The target is a spore coat protein U domain-containing protein from Rhizobacter sp. Root1221. Its site combines aromatic, aliphatic and polar side chains on several strands and adjoining loops.

Target sequence: MTTTQRAVSTALALGALLGVQGSACAASTTVHASICVAEDIIPATDLARGIDGLTNKSSETAYIACPIVRSKDPSAAGMHAFVSGFVPNGTLWCTLWSAKKSGGAIGQAFNFTGPGTFQLGNFLSQAEMPWQSVQSVECSLPPNAQLFNITVIL

Starting binder, a 78-residue helical minibinder: SLQELAPTVAEIAKNAPGGVSEKDYQRAKEAVKQLTDIYTKIMDDPKFLKEIELAEPLLIAAGALISAYEKQEAEANN

Backbone model:
Amino acid sequence: MTTTQRAVSTALALGALLGVQGSACAASTTVHASICVAEDIIPATDLARGIDGLTNKSSETAYIACPIVRSKDPSAAGMHAFVSGFVPNGTLWCTLWSAKKSGGAIGQAFNFTGPGTFQLGNFLSQAEMPWQSVQSVECSLPPNAQLFNITVIL
Amino acid sequence: SLQELAPTVAEIAKNAPGGVSEKDYQRAKEAVKQLTDIYTKIMDDPKFLKEIELAEPLLIAAGALISAYEKQEAEANN
């Protein structure tokens, strides 16, 4: 089966699944933002981890990376990733990254200007996720901004 | 709206066995943008559970069409 035929077969199978009521299979996984780590060494009190996520307590922008774990090589569908949180002031910038095993990366950027809660997402195609590549969301958190969770659809 | 996007994605997928055209690739990219916008507005609200359950497979299907076109183009450039 060619790559095109497998992608079409995947799309048609999902279309048939949409017709089956009451047997919804969750396609998404939501992970607490406490999995995110600072990209630089920062004081422990500057990046607070709480019940509902991660908060930048400092007066400076914090740069964080949130790993995305998957159990297999990229699906024919690619990957959609979403971040939710709150920005009290300023602009949050995020990039959905795909990094090759051998080095090098491709990113898809998105942003939100506060104040307010946000949900933002982006997409990586199958070609952007070569074999054994790793994905992550990198965000710049303005002061007192929060990340709550990351949601991934494969 | 999801009601409009579902038949659009389904139509592109129905035509795809002969290959994904550049026109349908652009339609799939636009569908991903519109579905992402809708999904981010509803994904945290349980009263939209039925809409969430529709949007997720449509995102997957549209992503598959984008991926298929890109692989077609990579193979054609060999």
């Amino acid at each position: 089966m060619t790559t095109t035929q497998r992608a079409v077969s995947t799309a048609l199978a999902l279309g048939a699944l949409l017709g089956v009521q009451g047997s919804a299979c969750a396609a998404s996984t939501t992970v607490h933002a406490s999995i995110c780590v600072a990209e630089d060494i920062i004081p422990a009190t500057d990046l607070a981890r709480g019940i509902d996520g991660l908060t930048n307590k400092s007066s400076e922008t914090a740069y964080i990376a949130c790993p995305i774990v998957r159990s297999k090589d990229p699906s024919a569908a690619g990957m959609h990733a979403f971040v939710s949180g709150f920005v009290p002031n300023g602009t949050l910038w995020c990039t959905l990254w795909s990094a090759k095993k051998s080095g090098g990366a491709i990113g898809q950027a998105f942003n939100f200007t506060g104040p307010g809660t946000f949900q933002l997402g982006n997409f990586l195609s199958q070609a952007e996720m070569p074999w054994q590549s790793v994905q992550s969301v990198e965000c710049s958190l303005p002061p007192n901004a929060q990340l709550f969770n990351i949601t991934v659809i494969l | 709206s999801l009601q409009e996007l579902a038949p659009t994605v389904a139509e592109i997928a129905k035509n795809a066995p002969g290959g994904v055209s550049e026109k349908d690739y652009q339609r799939a990219k636009e569908a991903v943008k519109q579905l992402t916008d809708i999904y981010t507005k509803i994904m945290d609200d349980p009263k939209f559970l039925k809409e969430i359950e529709l949007a997720e497979p449509l995102l997957i299907a549209a992503g598959a069409l984008i991926s298929a076109y890109e692989k077609q183009e990579a193979e054609a450039n060999n």

Helices 2 and 3 of the binder lie across target His80, Phe82, Phe123 and Ile153. All structures and outcomes here are model predictions, with no experimental test. Each mutant carries substitutions in the binder and is compared with the parent, the best design so far.

The first mutant combines K50N, E53K, P57L and L59N. Lys50 and Glu53 make no stable contact, Pro57 rests on target Leu18, and Leu59 lies against target His80 with a backbone hydrogen bond. With these substitutions, the binder is predicted to bind much less avidly. No reliable pose emerges, possibly because polar Asn59 cannot replace the leucine's packing.

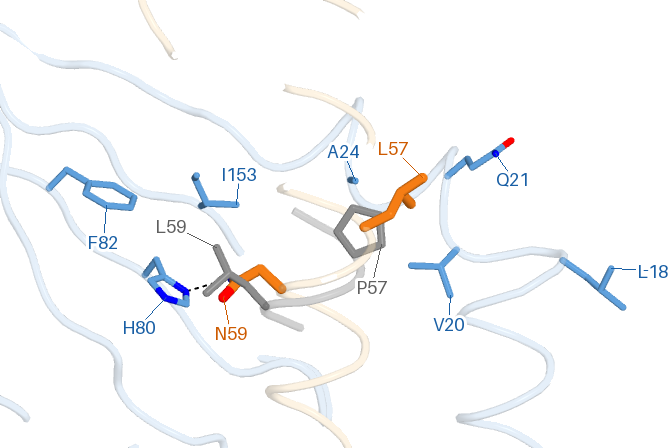
L59N and P57L near target Leu18, His80 and Phe82, with old side chains gray, new ones orange and target residues blue. Here and below, any dashes link polar atoms that lie close in one sampled model; only those that persist from model to model count as bonds in the text.

E56D shortens a glutamate that hydrogen-bonds to target Ser28 and contacts Ile153, while E75S replaces one that grazes target Thr3. For this pair, predicted binding is far lower. The complex is poorly defined, and aspartate may be too short to reach Ser28.

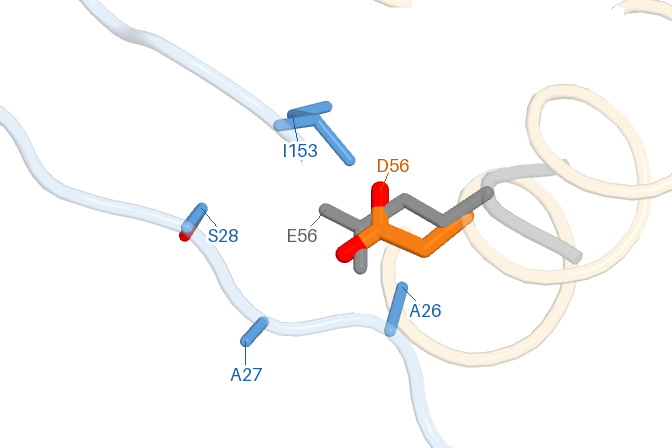
E56D near target Ser28 and Ile153.

L54I and L58P alter two leucines at target Leu18, which Leu54 brushes and Leu58 contacts fully. Against the parent, they are predicted to leave a much poorer binder. The model cannot place it, plausibly because proline disrupts helix 3.

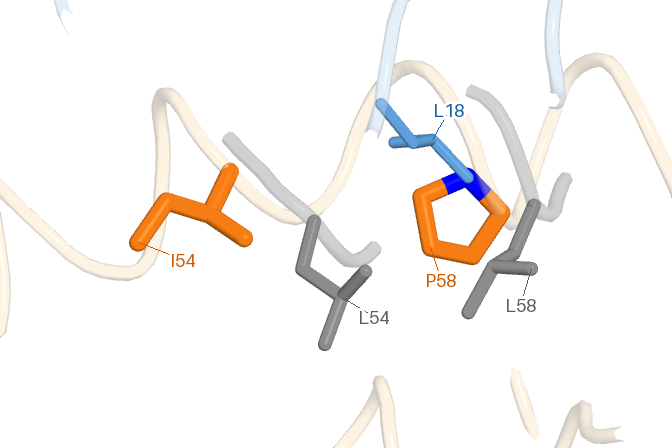
L54I and L58P near target Leu18, overlaid on the parent's pose.

Ala13 skims target Ala11 and Leu12, and Met43 sits against target Phe82, Gln119 and Thr151. The mutant A13M/M43A underperforms the parent in prediction. The pose shifts and binder Thr36 reaches target Phe82, but Met13 makes no lasting contact and Ala43 only grazes Gln119. Losing methionine's long nonpolar chain probably leaves this patch underfilled.

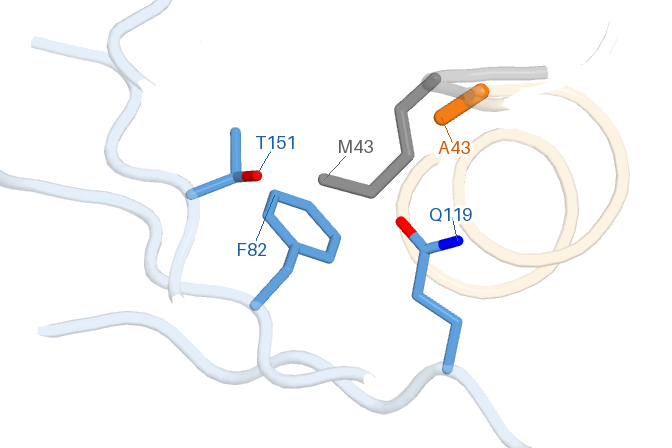
M43A near target Phe82, Gln119 and Thr151.

Y39I removes a ring that lies on target Phe82 and Ile153, and A61Y enlarges a residue just touching target Leu14. Introducing both is expected to lower binding sharply. No dependable pose is found, which could reflect lost aromatic packing at 39 or crowding at 61.

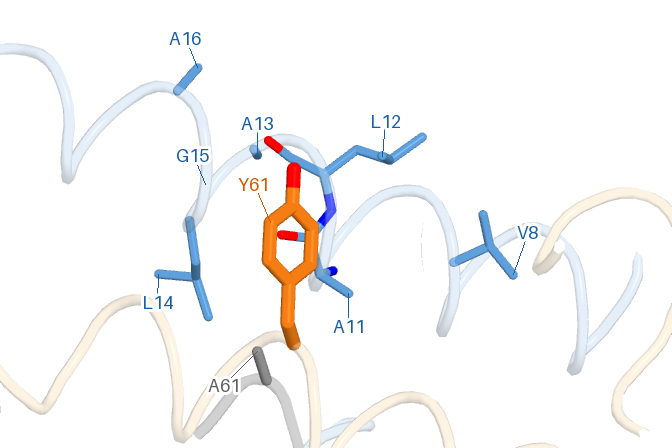
A61Y near target Ala11, Leu14 and Gly15, overlaid on the parent's pose.

E56V removes the group that hydrogen-bonds to target Ser28, and I60Y replaces an isoleucine contacting target Leu14, Ile153 and Leu154. If both are engineered in, the target is predicted to find the binder a far looser partner. Its placement is uncertain; valine cannot supply the hydrogen bond, and tyrosine may fit poorly.

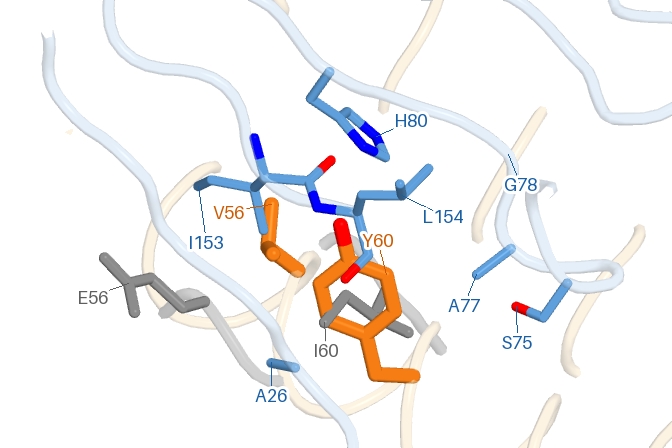
I60Y and E56V near target Ala77, Ile153 and Leu154.

The next mutant pairs V32L, at a valine against target His80 and Phe123, with I60R, at the same isoleucine. With these, the binder is predicted to bind more avidly, and it becomes the parent. In a shifted pose, Leu32 retains Phe123, while Arg60 lies along target Ala77, Ile153 and Leu154 and hydrogen-bonds to the Leu154 backbone. Arginine's nonpolar stem and polar tip plausibly suit this end of the target chain, although Leu32 may also contribute.

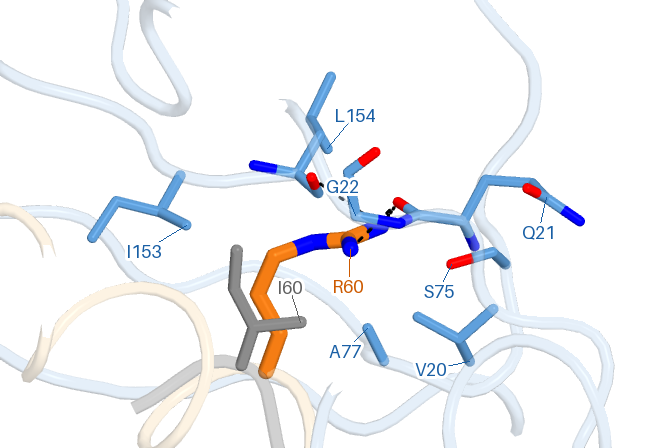
I60R near target Ala77, Ile153 and Leu154.

L59T changes the leucine on target His80, and G63M adds a side chain where glycine skims target Ala76, Ala77, His80 and Phe123. For this mutant, computed binding is much lower. No clear arrangement results, suggesting that methionine lacks room or that threonine covers His80 poorly.

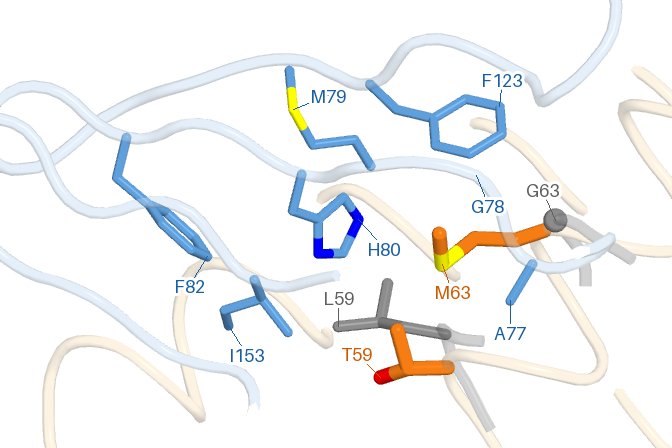
G63M and L59T near target Ala77, His80 and Phe123.

L2K and L54Y alter residues now without stable contacts, and accompany L59E and R60Y at the residues bonded to target His80 and Leu154, respectively. Relative to the parent, the set is predicted to give a far poorer binder. The pose is unresolved, as with the earlier mutants carrying a polar residue at 59 or tyrosine at 60.

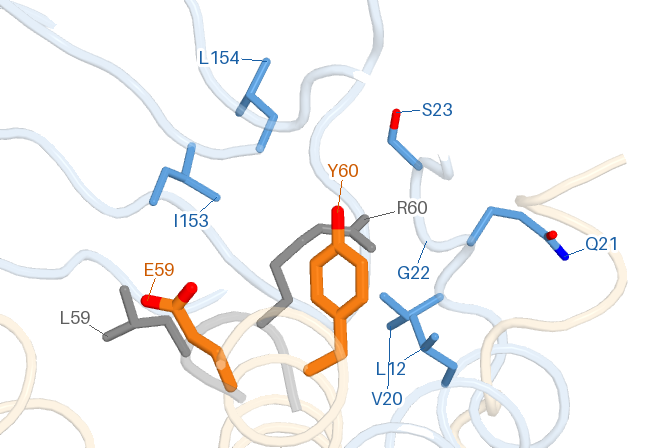
R60Y and L59E near target Ile153 and Leu154, overlaid on the parent's pose.

Neither Pro7 nor Leu65 holds a contact with the target. The mutant P7T/L65I roughly matches the parent in prediction and is not retained. Thr7 stays free and Ile65 only brushes target Leu18, consistent with peripheral positions.

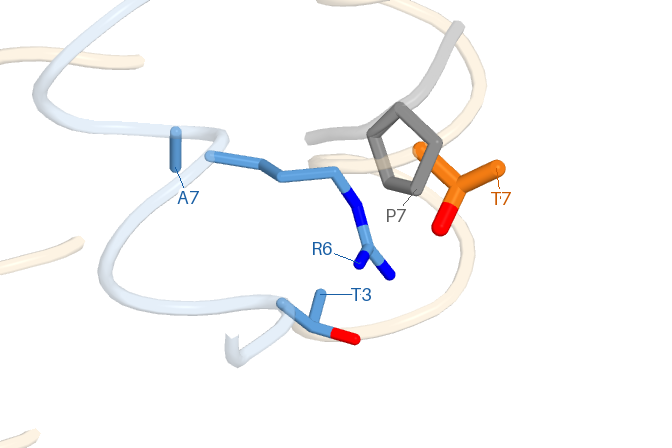
P7T near target Thr3, Arg6 and Ala7.

R60I reverts the arginine at target Leu154, and S67N changes a serine hydrogen-bonded to the backbone of target Ala76 and Gln126. Introducing them is expected to reduce binding greatly. The pose shifts, with Asn67 keeping both hydrogen bonds and Ile60 contacting target Ala26, Ala77 and Ile153. The lost bond to Leu154 is a likely cause, though S67N is not excluded.

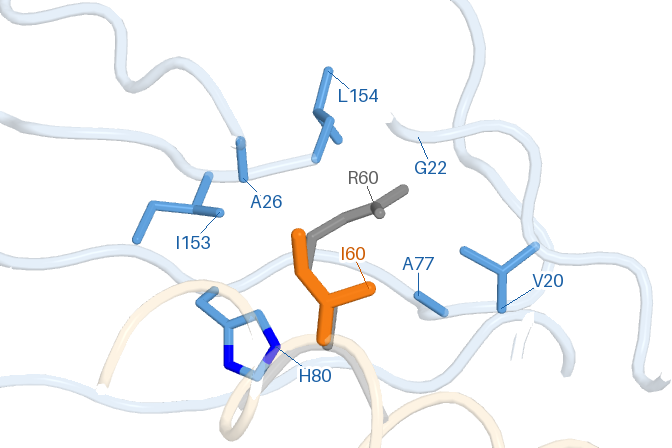
R60I near target Ala26, Ala77, Ile153 and Leu154.

T40H enlarges a threonine set against target Phe82, Gln119 and Leu120, and L54Y changes a leucine with no persistent contact. With both built in, the target is predicted to gain a much looser partner. The model settles on no pose, perhaps because histidine's ring overfills the space at 40.

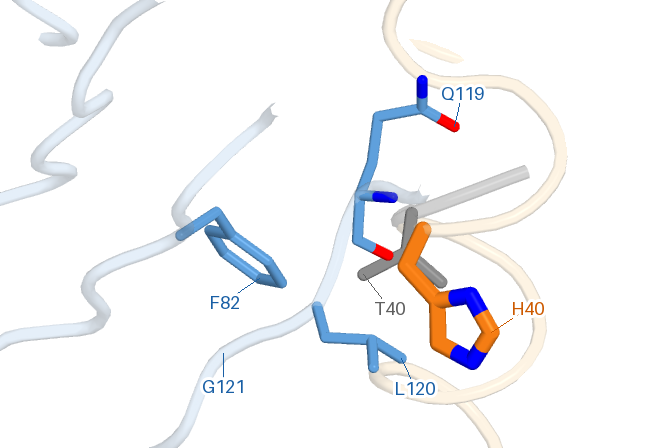
T40H near target Phe82, Gln119 and Leu120.

T40I, L54V, E56D and R60E together alter the threonine on target Phe82, the free leucine, and the residues bonded to target Ser28 and Leu154. With this set, the binder may well bind far less avidly. No credible complex forms. Glu60 cannot donate arginine's hydrogen bond, and Asp56 may again fall short.

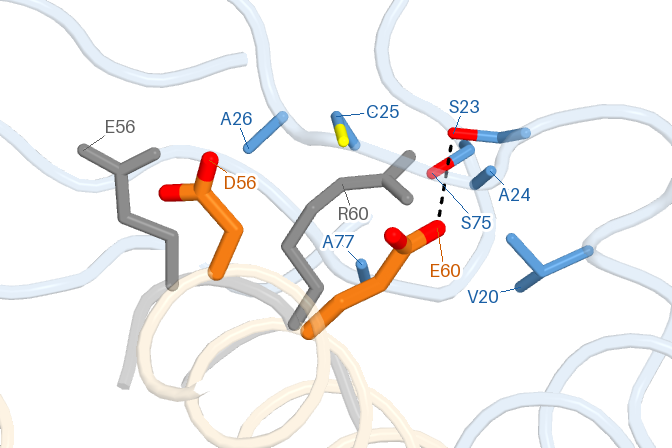
R60E and E56D near target Ala26, Ser75 and Ala77.

P7S, L32E, M43Y and R60I change the free proline, the leucine on target Phe123, the methionine on target Phe82, Gln119 and Thr151, and the arginine at target Leu154. For this combination, predicted binding is far lower. Glu32 and Tyr43 hydrogen-bond to target His80 and Thr151, respectively, in a shifted pose. These gains apparently do not offset losing the bonds from binder positions 59 and 60 and the contact between 43 and Phe82.

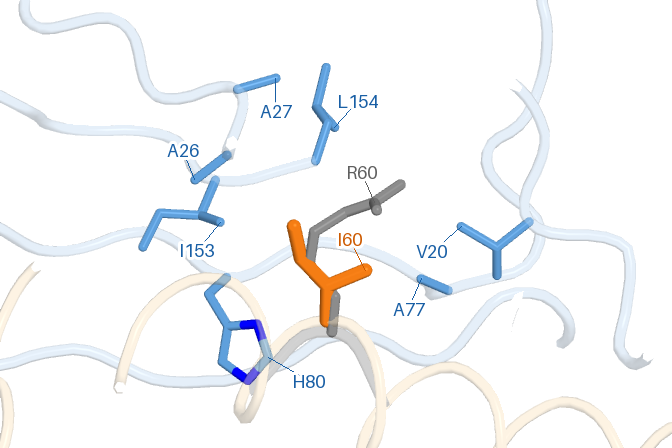
R60I near target Ala77, His80, Ile153 and Leu154.

Y39H, L58A, A64L and I66V affect the tyrosine on target Phe82 and Ile153, a leucine now out of contact, the alanine on target Ala76 and the isoleucine on target Phe123. Against the parent, they are predicted to make a much poorer binder. The pose is indeterminate; smaller residues at 39 and 66 may pack less well, and Leu64 may crowd Ala76.

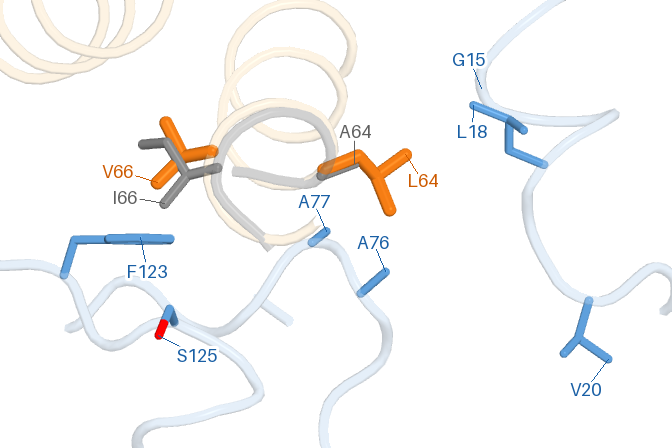
A64L and I66V near target Ala76, Ala77 and Phe123.

Gln3 has no stable contact, whereas Tyr39 covers target Phe82 and Ile153. The mutant Q3L/Y39R falls far below the parent in prediction. It cannot be placed reliably, probably because charged arginine is a poor match for this nonpolar patch.

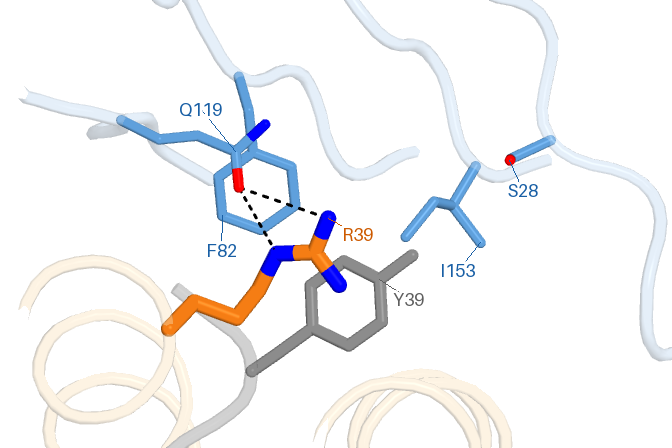
Y39R near target Phe82 and Ile153.

Q3E, P7E, P57E and N78Q all change residues with no lasting target contact in the parent. Introducing them is expected to raise binding, and this mutant becomes the parent. Only Glu57 reaches the target, grazing Ala24 and Cys25. As the pose shifts, binder Thr36 moves from target Gly121 to Phe82, and Thr40 leaves target Leu120. The contacts do not clearly explain the gain, though replacing two prolines may steady the helices.

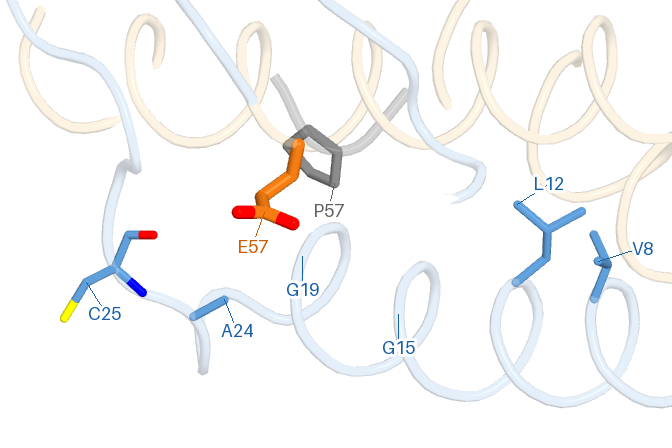
P57E near target Ala24 and Cys25.

P17I and A68K likewise alter residues without a consistent contact. If both are introduced, the target is predicted to find the binder an essentially unchanged partner, and the parent is kept. Neither new side chain engages the target, which probably explains the tolerance.

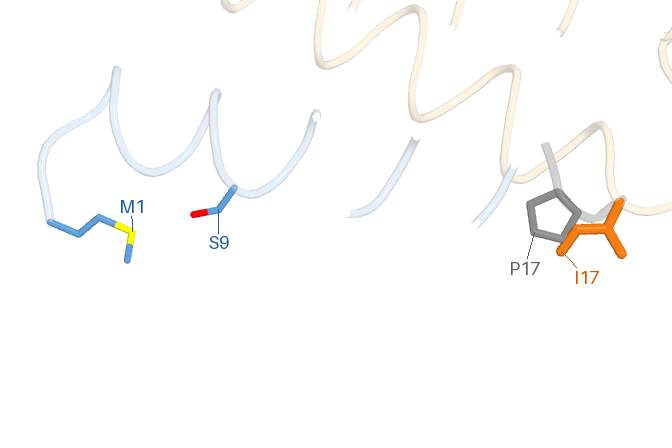
P17I near target Met1 and Ser9.

L32Y, Y39W and A64F enlarge residues lying on target His80 and Phe123, Phe82 and Ile153, and Ala76, respectively, while R60Q shortens the arginine at target Leu154. With these, the binder is predicted to bind much less avidly. No well-defined pose remains, possibly because the larger rings crowd the interface.

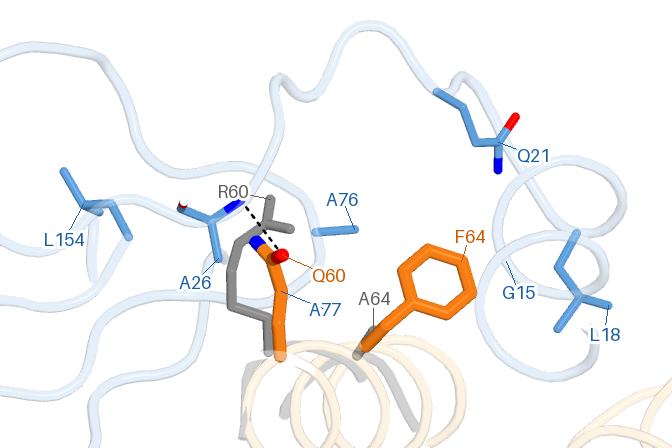
R60Q and A64F near target Ala76, Ala77 and Leu154.

The best design carries Q3E, P7E, V32L, P57E, I60R and N78Q. It is predicted to bind far better than the starting binder, with a confidently modelled interface.

Final sequence: SLEELAETVAEIAKNAPGGVSEKDYQRAKEALKQLTDIYTKIMDDPKFLKEIELAEELLRAAGALISAYEKQEAEANQ

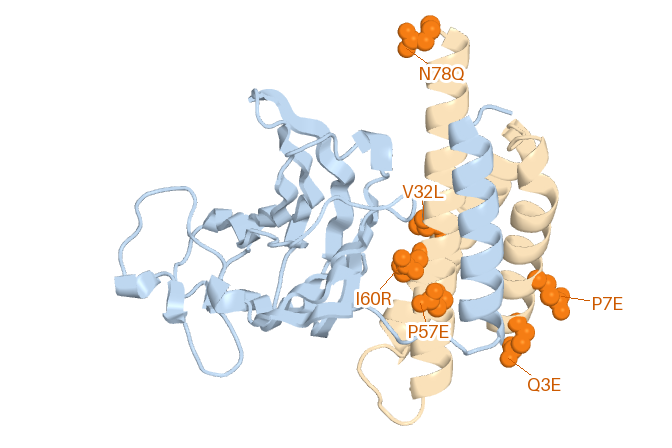
The final complex, with the target pale blue, the binder pale orange and side chains that differ from the start as orange spheres.

The predictions favor closely fitted packing bordered by hydrogen bonds, although no substitution is tested alone. Target Phe82 and its neighbors take an aromatic ring at binder Tyr39, compact side chains at Thr36 and Thr40, and a long nonpolar one at Met43. Target His80 and Phe123 take aliphatic side chains from binder Leu32, Leu59 and Ile66. Binder Arg60 supplies both packing and a hydrogen bond at target Leu154, and binder Glu56 has the length to reach target Ser28. At the rim, binder Asp44, Ser67 and Glu70 hydrogen-bond to target Gln119, the Ala76 and Gln126 backbone, and Ser125, respectively.

The predictions argue against bulk at binder positions 40, 61, 63 and 64, polar residues at 59, shorter side chains at 43 and 56, proline at 58, and the tested replacements for Tyr39 and Arg60. Peripheral binder positions such as 7, 17, 65 and 68 appear to tolerate change.